# Designing a nanobody against an exonuclease domain-containing protein

The target is an exonuclease domain-containing protein from the Microgenomates group.

Target sequence: MTYSFVDIETTGTSTRHDRIIEIGILRVENDKIVKKYNQLINPETHVSPFITQITGIIPDDLEDAPTFEIVKDEVYELLRDSIFVAHNVRFDHGFLKNEFKRFDMQFSMKQLCTVRLSRTLFPEHRHHNLDAIIERFNITCTN

Starting nanobody, numbered sequentially: DVQLVESGGGLVQPGGSLRLSCAASESFFIFGSLAWYRQGPGEQRELVAVITYNGRPYYADSVKGRFTISRDNAKNMVYLLMSNLRPEDTAVYYCNRGRNAPWGQGTQVTVSS

Computed backbone of the complex, before any changes:
Amino acid sequence: MTYSFVDIETTGTSTRHDRIIEIGILRVENDKIVKKYNQLINPETHVSPFITQITGIIPDDLEDAPTFEIVKDEVYELLRDSIFVAHNVRFDHGFLKNEFKRFDMQFSMKQLCTVRLSRTLFPEHRHHNLDAIIERFNITCTN
Amino acid sequence: DVQLVESGGGLVQPGGSLRLSCAASESFFIFGSLAWYRQGPGEQRELVAVITYNGRPYYADSVKGRFTISRDNAKNMVYLLMSNLRPEDTAVYYCNRGRNAPWGQGTQVTVSS
Repeated sequence: MTYSFVDIETTGTSTRHDRIIEIGILRVENDKIVKKYNQLINPETHVSPFITQITGIIPDDLEDAPTFEIVKDEVYELLRDSIFVAHNVRFDHGFLKNEFKRFDMQFSMKQLCTVRLSRTLFPEHRHHNLDAIIERFNITCTN
Repeated sequence: DVQLVESGGGLVQPGGSLRLSCAASESFFIFGSLAWYRQGPGEQRELVAVITYNGRPYYADSVKGRFTISRDNAKNMVYLLMSNLRPEDTAVYYCNRGRNAPWGQGTQVTVSS
């Protein structure tokens, strides 16, 4: 079973008007980490000081970074053939769907809440350490 | 956490060449884009070159035509080939994914006149 844990940072909360500025992907195959990918992405637009404050991502780093157009193919290849897992999975998946749509690429993956995934990945853990994993991801499953 | 380790620096005469290397501590870690920075004596750290995962390079104007950034994804390595070195290229060179990520020790390049 292949899972991709995805976390993004964005210029705001609107999938239509805002852009991804950072993506992290942790690809897990058969309970083993096989890939860990981190990428800053130039949103080609202004980033408010509020976003810098909450994310720690400074505008100079984004200016130095590639655009989504440049990284879209490598991001797609890292995510394909996996279950898409995120804290707010509709948010992260929705942003990626819109970024790919700008370049006429279809992006739709099977989605999973991280609470459910924790129990699937660590079935032999019979004590309450699942709550620690949930707290690490700061997760509430909204679906 | 993955650490980035720079190597390959040294003392070279003007017009000489060096190749710098950047390696991740963990083989499963994929650098997305990776950048080389340098910091000369008394100067601020400046961007030198960037390479994307798929090998697309970008260069500061001061090094265009002299420096070549490359990568070998099978070995999880990024390189900076520096040719026609000048005294003003003297600096500590760092590889990093961004300025706010943790910095390694860097590798010293000294071009003596």

All structures and outcomes here are computed predictions, and none has been checked by experiment.

## Variant 1

How does the starting binder fare with glycine in place of Thr52 and phenylalanine in place of Tyr53?

Result: The pair is predicted to be very damaging. These CDR2 residues originally rest on target Pro66 and Glu74, respectively. Both lose a hydroxyl, but the variant cannot be placed reliably enough to show whether that matters.

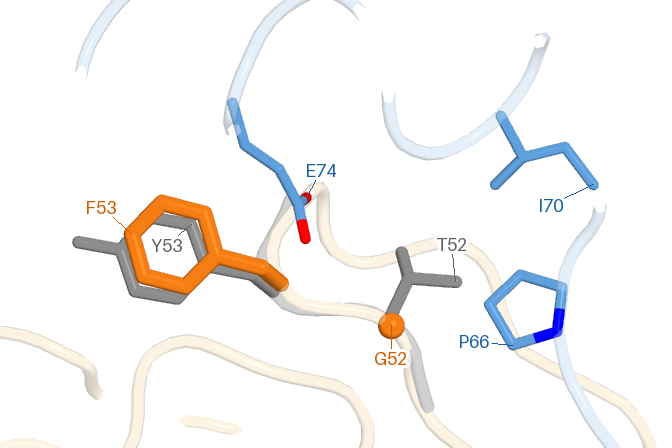
Glycine 52 and phenylalanine 53 overlaid on the earlier pose near target Pro66, Ile70 and Glu74, with old side chains gray, new ones orange and the target blue. Throughout, dashed lines are the polar contacts of just the one model drawn; a bond that most other predictions lack is treated as absent in the text.

## Variant 2

What about leucine in place of Phe28 and asparagine in place of Tyr53?

Result: Predicted affinity is much lower. The binder gives up aromatic rings lying against target Ile33 and Lys36 (Phe28, in CDR1) and Glu74 (Tyr53). Lost packing may be responsible, though the new arrangement is uncertain.

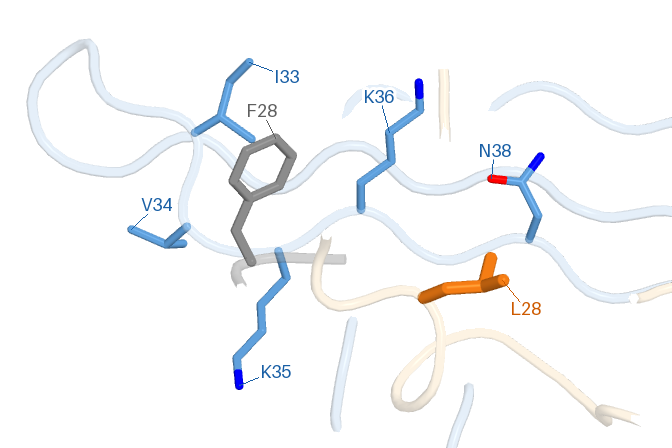
Leucine in place of Phe28, overlaid on the earlier pose near target Ile33 and Lys36.

## Variant 3

What follows from asparagine in place of Ser33 and glutamate in place of Arg56?

Result: This is expected to be a far weaker binder. In CDR1, Ser33 hydrogen-bonds to target Gln39, while CDR2's Arg56 leans on Ile70. The mutations enlarge the first and reverse the second's charge, and no dependable binding mode emerges.

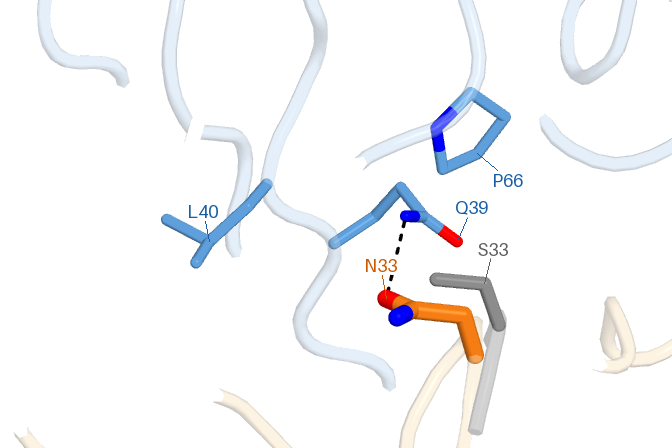
Asparagine in place of Ser33, beside target Gln39 and Pro66.

## Variant 4

What if asparagine in place of Ser33 comes with isoleucine in place of Thr52?

Result: The combination is predicted to be harmful. Both original residues touch target Pro66, so larger ones might crowd it, but their contacts are unresolved.

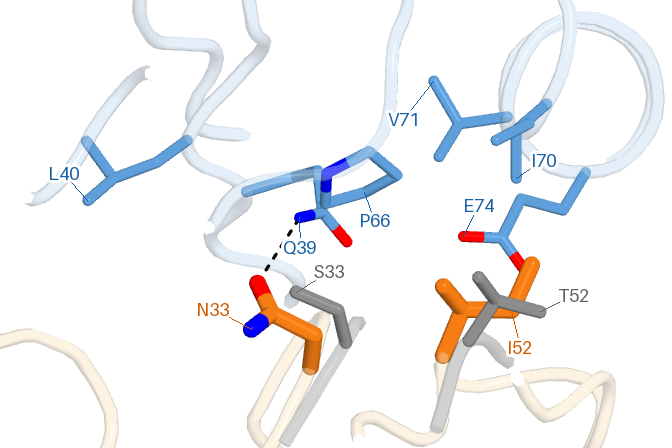
Asparagine 33 and isoleucine 52 near target Gln39, Pro66 and Glu74.

## Variant 5

How do aspartate in place of Phe29 and tryptophan in place of Tyr53 perform?

Result: Together they are predicted to be advantageous, and this becomes the working design. Position 29 shifts from target Lys36 to Lys35, a positive patch that plausibly suits an acid. Trp53 keeps the Glu74 contact, and its broader ring also reaches target Tyr37 and Leu78. Elsewhere, binder Phe28 loses its packing, while binder Tyr37 and Tyr58 gain hydrogen bonds to target Asp64.

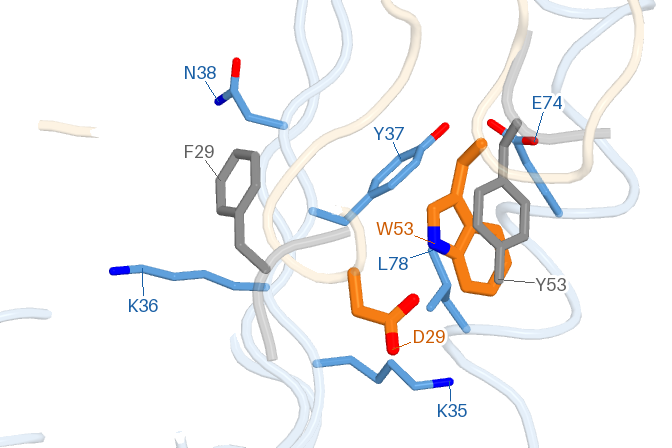
Aspartate 29 and tryptophan 53 with target Lys35, Tyr37, Glu74 and Leu78.

## Variant 6

What happens with glutamine in place of Ser33 and asparagine in place of Arg99?

Result: Predicted affinity falls far below the working design's, and the binder's placement is unclear. Neutral asparagine cannot reproduce the salt bridge from Arg99, in CDR3, to target Asp64. Glutamine may also be too long to mimic serine at target Gln39.

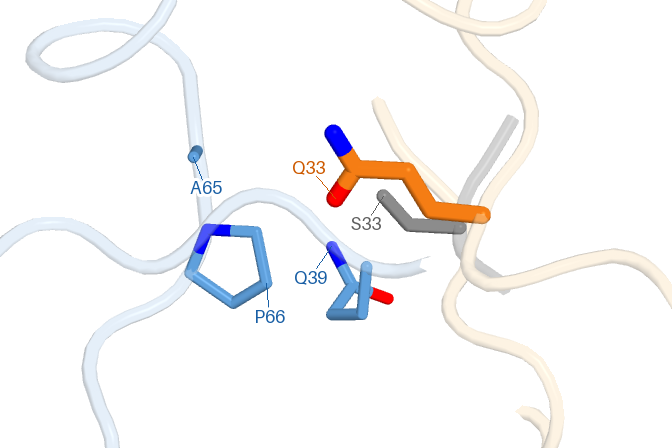
Glutamine in place of Ser33, overlaid on the earlier pose near target Gln39 and Pro66.

## Variant 7

What is the effect of leucine in place of Phe31 and serine in place of Asn100?

Result: A stronger binder is expected, and both mutations are kept. Phe31 only grazes the target strand, whereas Leu31 settles against Lys35, Lys36 and Tyr37 and pairs its backbone with Lys36 and Asn38. Binder Gly32 loses its own backbone bond to Asn38. Ser100 trades a hydrogen bond to target Gly56 for an added one to Asp61.

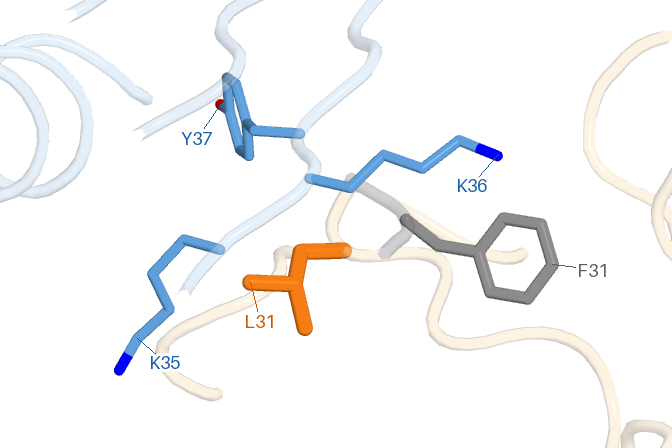
Leucine in place of Phe31, beside target Lys35, Lys36 and Tyr37.

## Variant 8

How about asparagine in place of Asp29 and tyrosine in place of Leu31?

Result: These are predicted to be severely harmful. Asp29 now only brushes target Lys36, while Leu31 sits closely along the strand. A bulky ring at 31 may upset that fit, though no trustworthy structure confirms it.

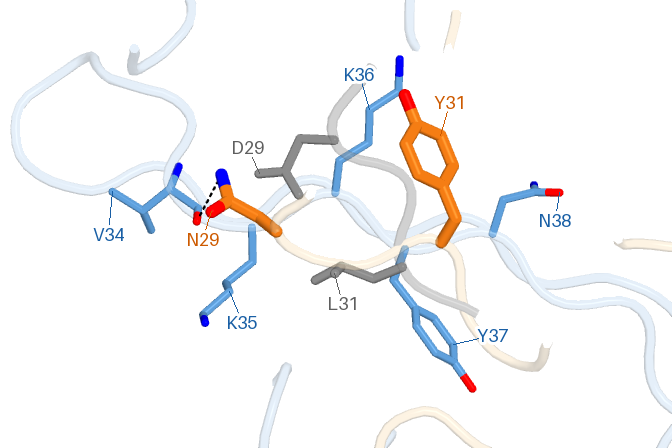
Asparagine 29 and tyrosine 31 along target Val34 to Asn38.

## Variant 9

What comes of lysine in place of Thr52 and histidine in place of Trp53?

Result: Predicted affinity is sharply lower, with no settled binding position. Lysine brings a long, charged chain where threonine meets target Pro66. Histidine probably cannot span the surface that tryptophan covers across target Lys35, Tyr37, Glu74 and Leu78.

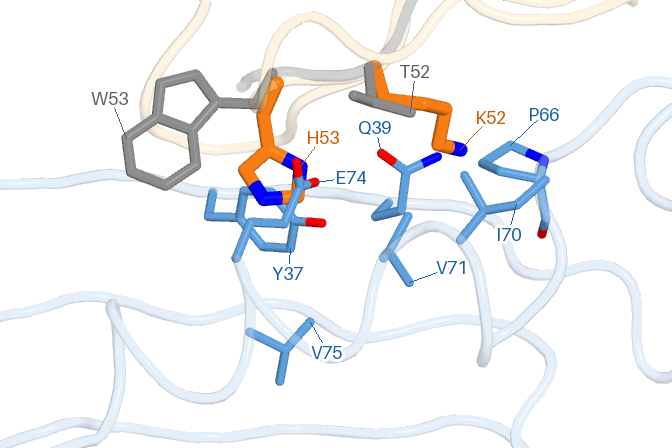
Lysine 52 and histidine 53 overlaid on the earlier pose near target Tyr37, Pro66 and Glu74.

## Variant 10

How does the design respond to serine in place of Asn54 and glutamine in place of Tyr58?

Result: This CDR2 pair is predicted to be helpful and joins the working design. Ser54 retains the packing and backbone bond with target Glu74 and adds a side-chain hydrogen bond. Gln58 only skims target Pro66, losing tyrosine's packing there and on Ile70, and its bonds to the Asp64 and Ala65 backbone. The contacts at 58 do not explain the gain.

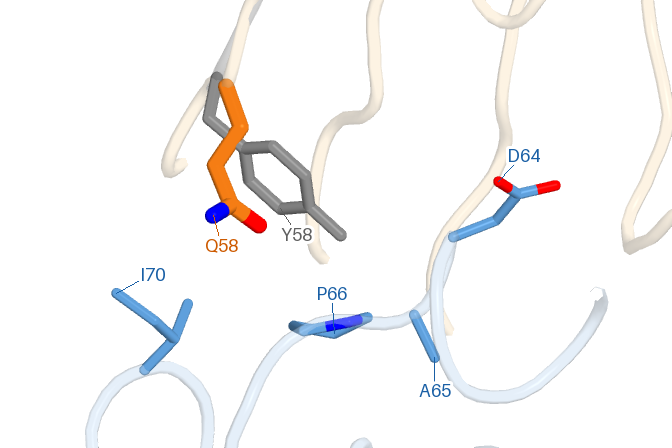
Glutamine in place of Tyr58, near target Asp64, Ala65, Pro66 and Ile70.

## Variant 11

What do glutamine in place of Leu31, glutamine in place of Gly32 and threonine in place of Ser54 do?

Result: Predicted affinity is higher, and all three carry forward. Gln31 pairs its backbone with target Lys36 and Asn38, where Leu31 by now pairs only with Asn38, but its packing narrows to Tyr37. Position 32 stays peripheral, and Thr54 holds target Glu74 as serine does.

Binder Val50, Gln58 and Arg99 gain contacts with target Pro66, Ala65 and Asp60, respectively, while binder Ser33 leaves Pro66 and binder Tyr37 leaves Asp64. No single mutation can be credited.

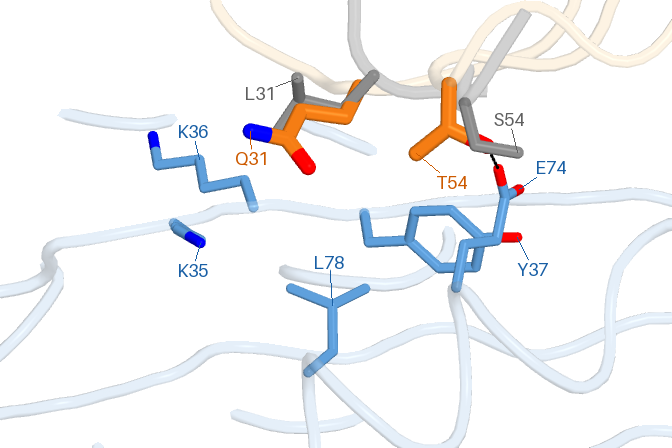
Glutamine 31 and threonine 54 with target Lys36, Tyr37 and Glu74.

## Variant 12

What about threonine in place of Ser33 and valine in place of Arg56?

Result: A much weaker binder is expected. Val56 still touches target Ile70, and Thr33 keeps the side-chain bond to Gln39. However, its backbone bond to Gln39 disappears, as does binder Val50's contact with Pro66. Even an extra methyl at 33 may disturb the fit, although losing arginine could also matter.

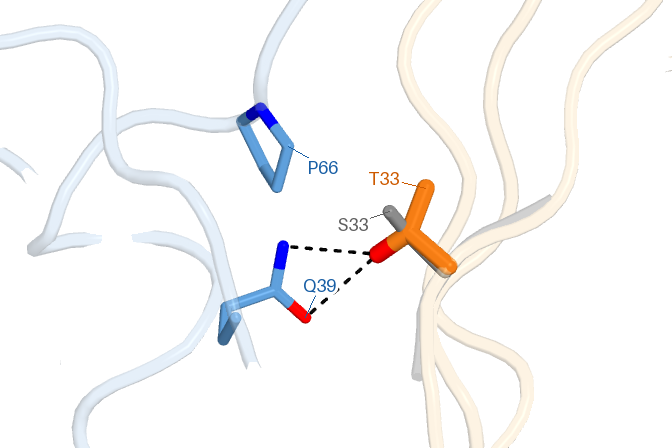
Threonine in place of Ser33, beside target Gln39 and Pro66.

## Variant 13

How do proline in place of Gln31 and serine in place of Thr54 fare?

Result: They are predicted to be highly damaging, leaving the complex poorly defined. Serine bonds to target Glu74 in earlier working designs, so proline is the likelier cause: it lacks the backbone NH used in strand pairing.

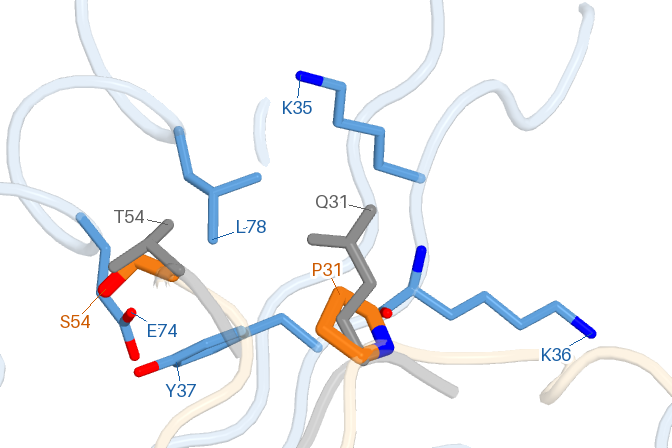
Proline 31 and serine 54 overlaid on the earlier pose near target Lys36, Tyr37 and Glu74.

## Variant 14

What happens with proline in place of Asp29, alanine in place of Thr52 and histidine in place of Arg99?

Result: Predicted affinity is far lower. The new contacts are uncertain, but the mutations remove side chains that now form salt bridges with target Lys36 (Asp29) and Asp64 (Arg99), plus a hydrogen bond to Glu74 (Thr52).

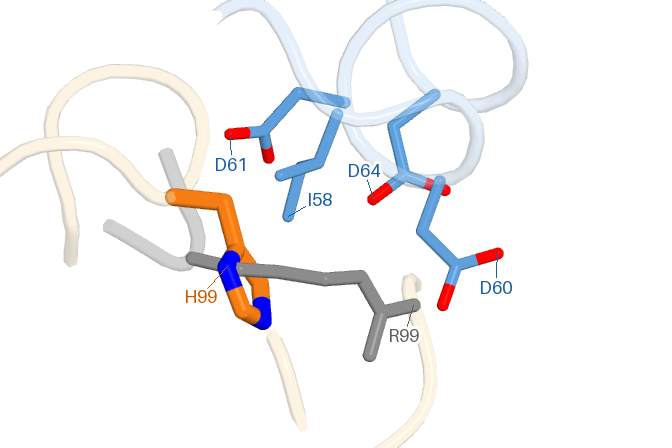
Histidine in place of Arg99, overlaid on the earlier pose near target Asp60, Asp61 and Asp64.

## Variant 15

What follows from glycine in place of Arg56 and lysine in place of Gln58?

Result: The pair is predicted to be very harmful. Glycine has no side chain to lay against target Ile70, and lysine may lose glutamine's bond to the Ala65 backbone. Without a reliable placement, both explanations are tentative.

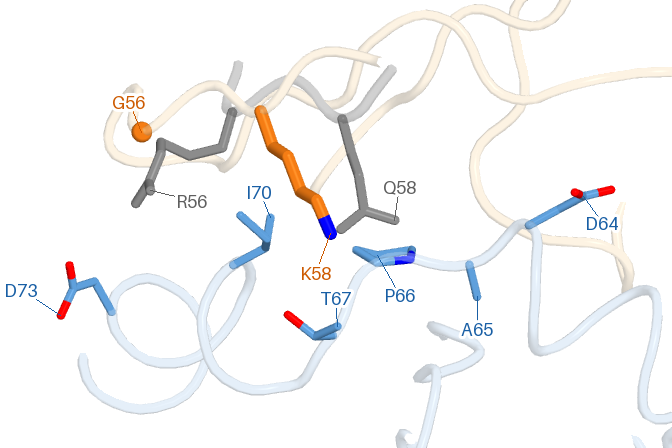
Glycine 56 and lysine 58 near target Ala65, Pro66 and Ile70.

## Which design comes out best?

Variant 11 is expected to be a far stronger binder than the starting nanobody. It carries Asp29, Gln31, Gln32, Trp53, Thr54, Gln58 and Ser100.

Final sequence: DVQLVESGGGLVQPGGSLRLSCAASESFDIQQSLAWYRQGPGEQRELVAVITWTGRPQYADSVKGRFTISRDNAKNMVYLLMSNLRPEDTAVYYCNRGRSAPWGQGTQVTVSS

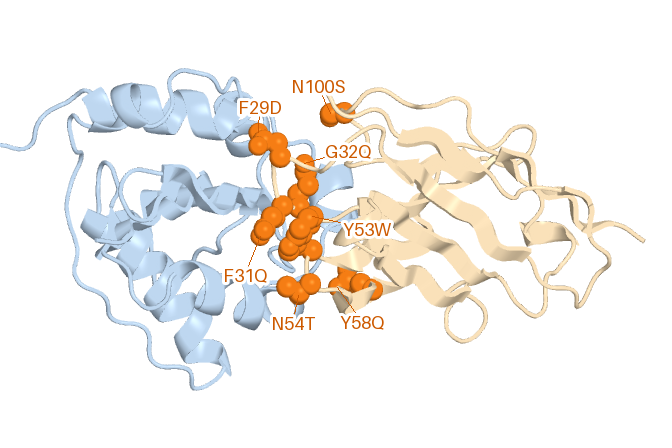
The final complex, with the target pale blue, the binder pale orange and mutated side chains as orange spheres.

## What does this target want from a binder?

Mutations always come in groups here, so individual preferences are inferred.

In CDR1, the predictions favor backbone pairing from position 31 to target Lys36 and Asn38, which leucine or glutamine supports, with Ile30 packed alongside. They also favor an acid at 29 near the target's lysines and a small serine at 33 facing Gln39.

In CDR2, they favor hydroxyl side chains at 52 and 54 for target Glu74, with Val50 and Thr52 against Pro66 and Arg56 against Ile70. Tryptophan at 53 arrives with a predicted gain, although it is not among the final design's main contacts. In CDR3, Arg99 and Ser100 suit the target's acidic Asp60, Asp61 and Asp64.

The predictions disfavor combinations that enlarge Ser33, put proline or an aromatic ring at 31, or replace Thr52, Arg56 or Arg99.